How can a small protein grip a surface where exposed hydrophobic side chains lie among charges and polar loops? The target, a DUF2124 domain-containing protein, poses this problem to an 89-residue helical minibinder. All structures and binding outcomes here are computer predictions, not measurements.

Target sequence: MKFVSKKDALSGILNPFRELVRDSKKITFIGSVGFCTPFAELMAYVIRGTKKEMVYIAGLDAEHAREIISDTHGMRLGEETDPHADTIVLLGGLAMPKIGVDVADMKKLIEELTGGDGLIIGSCFMGIFERSGWYEHINFDYVLNSIIDNELWKR

Starting binder: SAQAVIERMERLVDRYNELTDELDDVFRNTDDEEESYRIKLQAADVMRAMFRLLRHAADNRIVTPSQDLSLKKMILAAVFRYFRVMINN

Predicted complex (target, then binder):
């Protein structure tokens, strides 16, 4: 069987992300427990040398927001810290129906964290923010939407 | 060595796909929320290991740019497969 086509979407996330946050001084990532945390760590790694402060919130739990810090093995979650920031990155795992995050509560949290004036970026797979109705509530400035390429193989 | 990294990544991807299959089976057969949650956490640990291995290999120049791209494609295919299972349930 001979491979016909495939496209790498991972570089298609990380390179645009670096450009979108070029002027950001502090970034708070918001994601689900489990699935989203490694992605936030990877995205933070891409910009680790830029001296930006980085924070992670699981769901709506802003009181237990954790700094994202560099160590010898990469990025990890550190101590609890202040999640107020000039840039918010929402990770698509939040919008999965079974996660149960109320998008109206997320809107209020984002407004509180940025003072109503911040850069709002979504990063998701397969259009989950749009499919779950989050576009009608969250004023995203940008959405990085990763779509899997199909492979065609023939004999 | 580059070959050791590739083999390690293949094992991590295999483990990740196994967890994806287990999660899919739970969704179809029992829909047990505690079991699915546990599997999701195990999958996240494997994904973190895959990303850390990818980064380690690139930072220490263990792999060529072509090998780095191949590793990225391998990881992303596994992650999209997992996400498809999540979306369908």
């Amino acid at each position: 069987m001979k491979f016909v086509s495939k496209k790498d979407a991972l570089s298609g996330i990380l390179n645009p992300f670096r450009e979108l946050v070029r002027d950001s001084k502090k970034i708070t990532f918001i994601g689900s427990v489990g699935f989203c945390t490694p992605f936030a760590e990877l995205m933070a790694y891409v910009i680790r040398g830029t001296k930006k402060e980085m924070v992670y919130i699981a769901g709506l739990d802003a009181e237990h927001a954790r700094e994202i810090i560099s160590d010898t093995h990469g990025m990890r979650l550190g101590e609890e810290t202040d999640p107020h920031a000039d840039t918010i990155v929402l990770l698509g795992g939040l919008a999965m129906p079974k996660i149960g995050v109320d998008v109206a509560d997320m809107k209020k949290l984002i407004e509180e964290l940025t003072g109503g004036d911040g850069l709002i970026i979504g990063s998701c797979f397969m259009g989950i923010f749009e499919r779950s109705g989050w576009y009608e509530h969250i004023n995203f400035d940008y959405v990085l939407n990763s779509i899997i390429d199909n492979e065609l193989w023939k004999r | 060595s580059a070959q050791a990294v590739i083999e390690r990544m293949e094992r991590l991807v295999d483990r990740y796909n196994e967890l994806t299959d287990e999660l899919d089976d739970v969704f179809r057969n029992t829909d047990d929320e505690e079991e699915s949650y546990r599997i999701k956490l195990q999958a996240a640990d494997v994904m973190r290991a895959m990303f850390r291995l990818l980064r380690h290999a690139a930072d220490n120049r263990i792999v060529t740019p072509s090998q780095d791209l191949s590793l990225k494609k391998m990881i992303l295919a596994a992650v999209f497969r997992y996400f498809r299972v999540m979306i369908n349930n």

Each step alters the reference, meaning the best binder so far, and is compared with it.

## Step 1: positions 51 and 73

Do F to M at position 51 and K to N at position 73 together weaken binding?

Result: Yes, predicted binding is weaker, and both are dropped. In helix 2, F51 rests against the target's P38, F39 and L42, while K73 in helix 3 has no steady partner. The variant cannot be placed reliably, and neither substitution can be blamed alone.

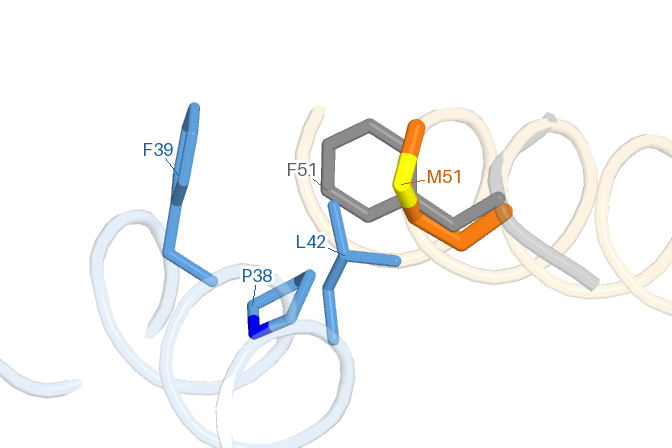
F to M at position 51, overlaid on the reference pose, with the old side chain gray, the new orange and target P38, F39 and L42 blue. Dashes in these pictures mark polar contacts in a single prediction; only those that persist from model to model count as bonds in the text.

## Step 2: position 80

Does F to L at position 80 help or hurt?

Result: It hurts predicted binding, so F80 stays. From helix 3, its ring covers target F125, M126, S146, I147 and I148. The variant has no convincing docked position, perhaps because leucine cannot span so broad a patch.

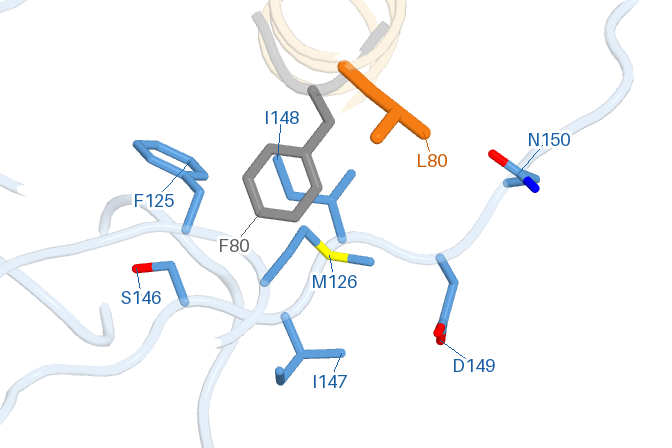
F to L at position 80, near target F125, M126 and I148.

## Step 3: position 87

Can you tell whether I to Y at position 87 compromises binding?

Result: Modelled binding is intact but no better, so the reference stands. I87, late in helix 3, only grazes target M126, I128 and R131. Tyrosine lies against the latter two and hydrogen-bonds to R131, without evident benefit.

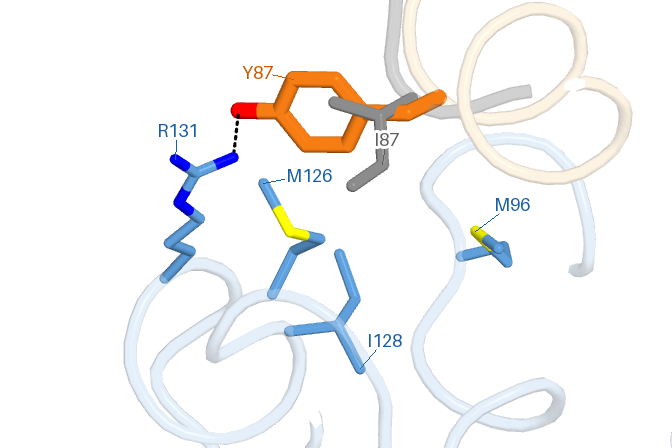
I to Y at position 87, near target M126, I128 and R131.

## Step 4: position 73

Would you expect K to Y at position 73 to destabilise the complex?

Result: Yes, the complex is predicted to be less stable, and lysine stays. No reliable arrangement emerges with tyrosine. Since K73 has no steady target contact here, the contacts do not explain the loss.

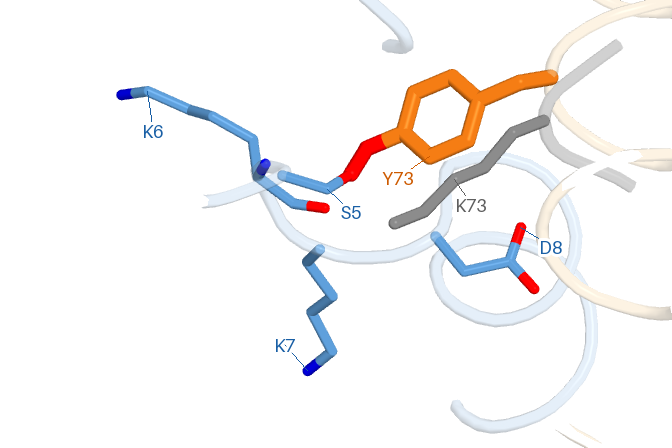
K to Y at position 73, near target K7 and D8.

## Step 5: position 72

Does K to Q at position 72 make this a weaker binder?

Result: No, it is predicted to be far stronger and becomes the reference. Lysine in helix 3 simply leans on target L10. Glutamine touches A9 too, and hydrogen-bonds to the backbone of L10 and S11 and to the S11 side chain. Its amide, both donor and acceptor, probably suits these polar groups. Elsewhere, binder D59 gains a salt bridge with target R48.

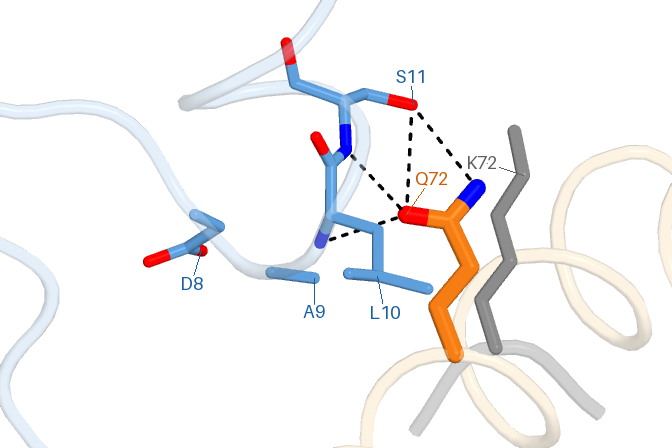
K to Q at position 72, near target A9, L10 and S11.

## Step 6: position 51

Does F to K at position 51 help or hurt?

Result: It hurts predicted binding greatly and is discarded. F51 now nestles among target L10, P38, F39 and L42, whereas the lysine variant finds no dependable fit. Burying a charge in this hydrophobic patch is probably costly.

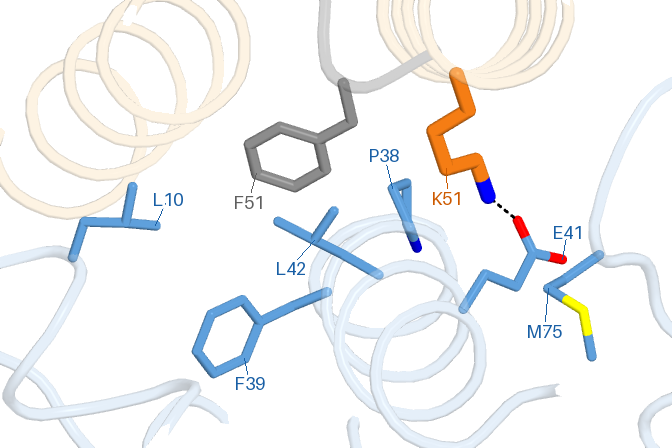
F to K at position 51, near target L10, P38, F39 and L42.

## Step 7: position 55

Does R to T at position 55 compromise binding?

Result: It doesn't; it strengthens predicted binding and joins the reference. Arginine in helix 2 lies along target L42 and Y45, while threonine meets only Y45. Binder I87 also settles against target I128. A short, neutral side chain may be easier to accommodate here, though the contacts alone do not establish why.

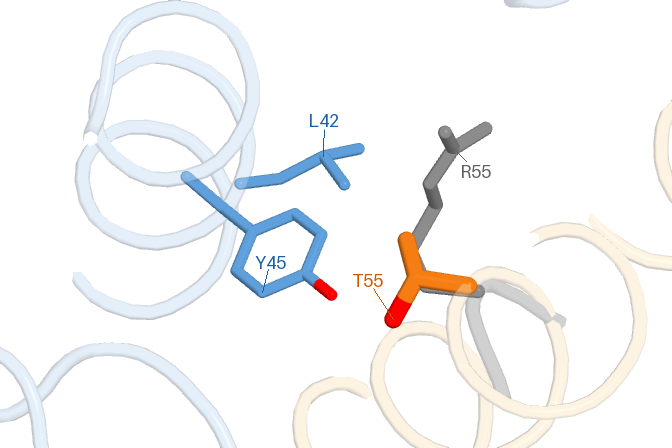
R to T at position 55, near target L42 and Y45.

## Step 8: position 72

Would you expect Q to R at position 72 to destabilise the complex?

Result: Yes, computed stability falls, so glutamine stays. Arginine still touches target L10 but loses A9 and the hydrogen bonds to L10 and S11. It resembles the earlier lysine, suggesting that a long cation cannot replace the amide.

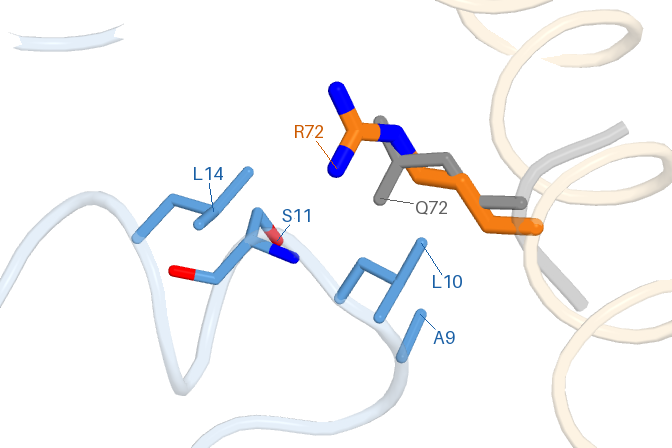
Q to R at position 72, near target A9, L10 and S11.

## Step 9: positions 73 and 87

Do K to R at position 73 and I to T at position 87 weaken binding?

Result: No, predicted binding is essentially unchanged, and neither is kept. K73 now forms a salt bridge with target D8, which arginine preserves. I87 contacts target I128 and R131, whereas threonine merely brushes M96 and I128. Binder D31 also loses its salt bridge with target K98.

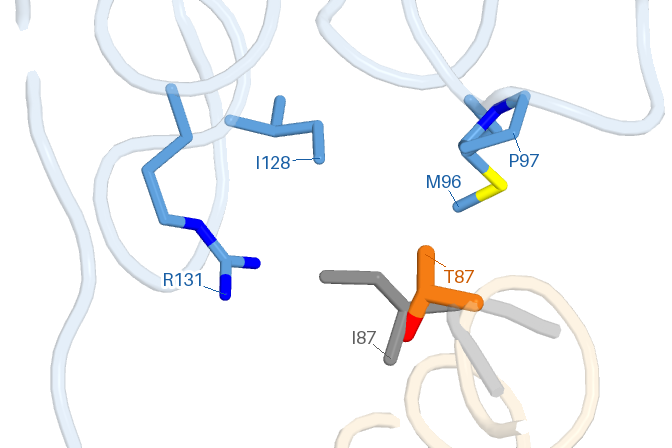
I to T at position 87, near target M96, I128 and R131.

## Step 10: positions 69 and 76

Do L to P at position 69 and L to M at position 76 help or hurt?

Result: Neither, by prediction, so the reference stands. In helix 3, proline gives up only L69's faint touch on target A9. Methionine, hydrophobic like L76, keeps its contacts with target A9, L10 and F125, which may explain the tolerance. Binder V79 additionally reaches target F39.

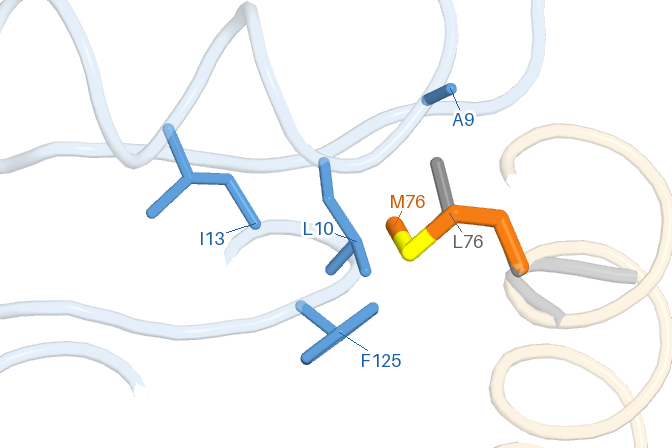
L to M at position 76, near target A9, L10 and F125.

## Step 11: position 51

Can you tell whether F to M at position 51, alone, compromises binding?

Result: Modelled binding is severely compromised, and F51 stays. Methionine retains target F39 and L42 but loses L10 and P38. Hydrophobicity alone seems insufficient: a broad ring reaches all four residues, and this slender chain does not.

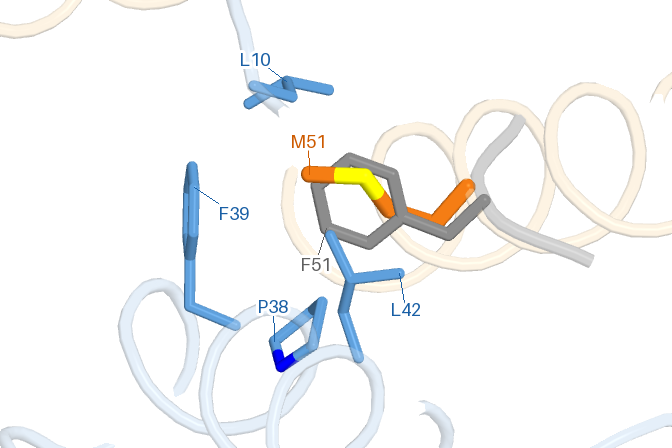
F to M at position 51, near target L10, P38, F39 and L42.

## Step 12: position 51

Would you expect F to Y at position 51 to destabilise the complex?

Result: Yes, the modelled complex is less stable, and tyrosine is dropped. Both rings contact target L10, P38, F39 and L42, so lost partners are not the explanation. The added hydroxyl may be unwelcome in these nonpolar surroundings.

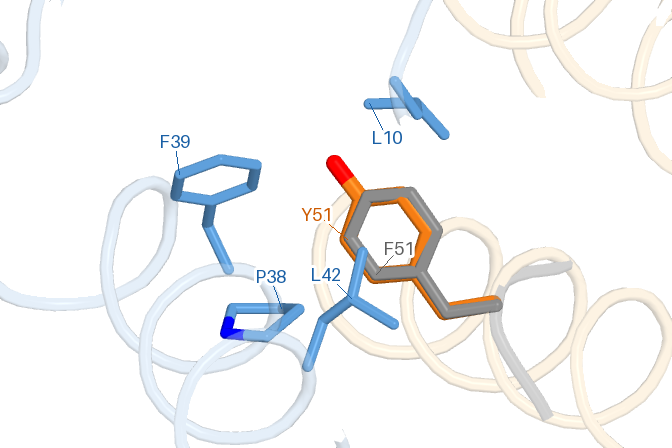
F to Y at position 51, near target L10, P38, F39 and L42.

## Step 13: position 47

Does M to Y at position 47 make this a weaker binder?

Result: Yes, it is predicted to be far weaker and is set aside. M47 in helix 2 sits against target F35 and P38. The tyrosine variant's placement is uncertain, possibly because a rigid, polar-tipped ring fits this space poorly.

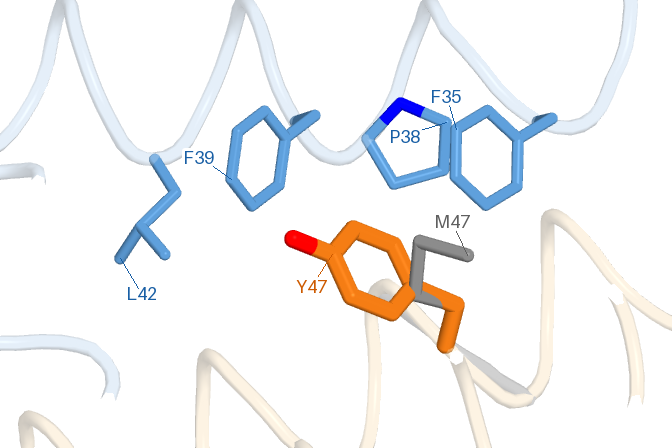
M to Y at position 47, overlaid on the reference pose, near target F35, P38 and F39.

## Step 14: positions 47 and 83

Do M to L at position 47 and F to V at position 83 help or hurt?

Result: They help predicted binding, and both enter the reference. Leucine keeps target F35 and P38 and adds F39, which binder V79 also reaches. In helix 3, valine keeps phenylalanine's contacts with target F35, M96 and F125 and adds M126. Compact, branched side chains may let the helices seat more closely, but neither substitution can take sole credit.

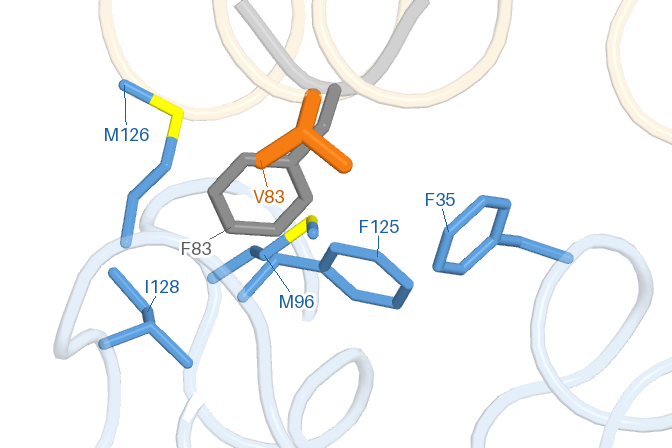
F to V at position 83, near target F35, M96, F125 and M126.

## Step 15: position 73

Does K to T at position 73 compromise binding?

Result: Yes, computed binding suffers greatly, so lysine stays. Short, uncharged threonine has no steady target contact, and losing the salt bridge to target D8 probably contributes. Binder L76 also parts from target F125.

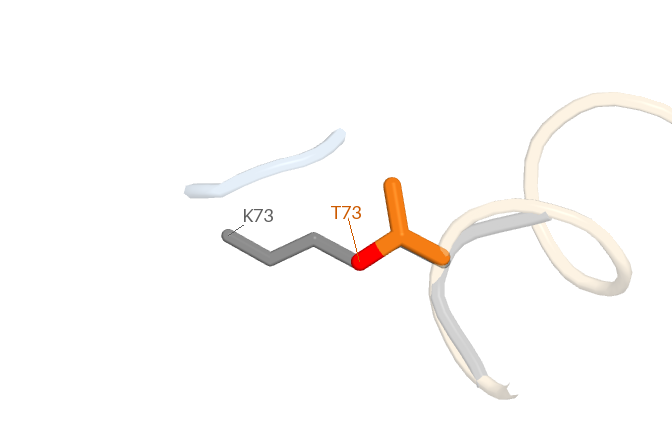
K to T at position 73, with the old binder overlaid on the new pose.

## Step 16: position 69

Would you expect L to I at position 69 to destabilise the complex?

Result: No, predicted stability stays about the same, and the reference stands. Leucine skims target D8 and A9, while isoleucine just reaches S11. This position appears peripheral.

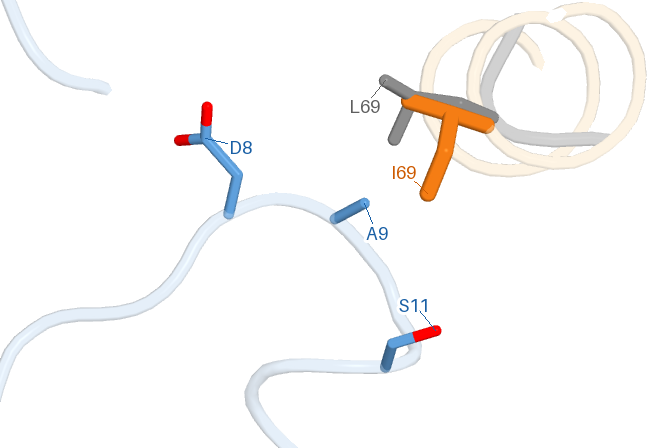
L to I at position 69, near target D8, A9 and S11.

## What does this target want from a binder?

The best design comes from step 14 and is predicted to bind far better than the start, with a confidently modelled interface. Its changed residues are L47, T55, Q72 and V83.

Final binder: SAQAVIERMERLVDRYNELTDELDDVFRNTDDEEESYRIKLQAADVLRAMFRLLTHAADNRIVTPSQDLSLQKMILAAVFRYVRVMINN

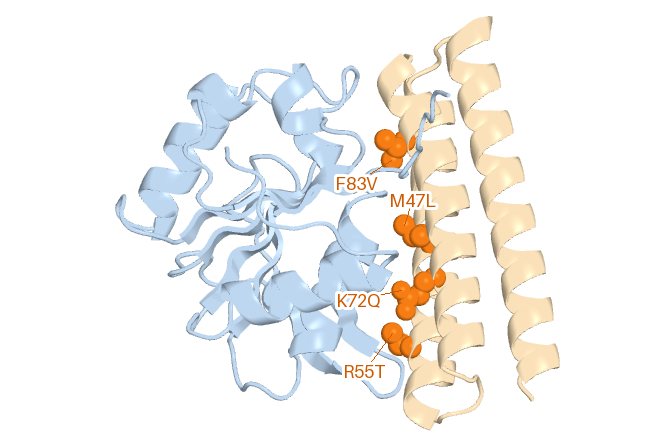
The final complex, with the target pale blue, the binder pale orange and side chains differing from the start as orange spheres.

The predictions favor a hydrophobic face built from helices 2 and 3. Phenylalanine suits position 51, against target L10, P38, F39 and L42, and position 80, over the patch around target F125 and I148. Leucine at 47 and valine at 83 work as a tested pair around target F35.

Around that face, they favor glutamine at 72 for hydrogen bonds to target L10 and S11, a positive charge at 73 facing target D8, and threonine over arginine at 55 beside target Y45. Positions 69, 76 and 87 appear tolerant of the substitutions tried. The predictions argue against lysine, methionine or even tyrosine at 51, tyrosine at 47, leucine at 80, long cations at 72 and uncharged replacements at 73.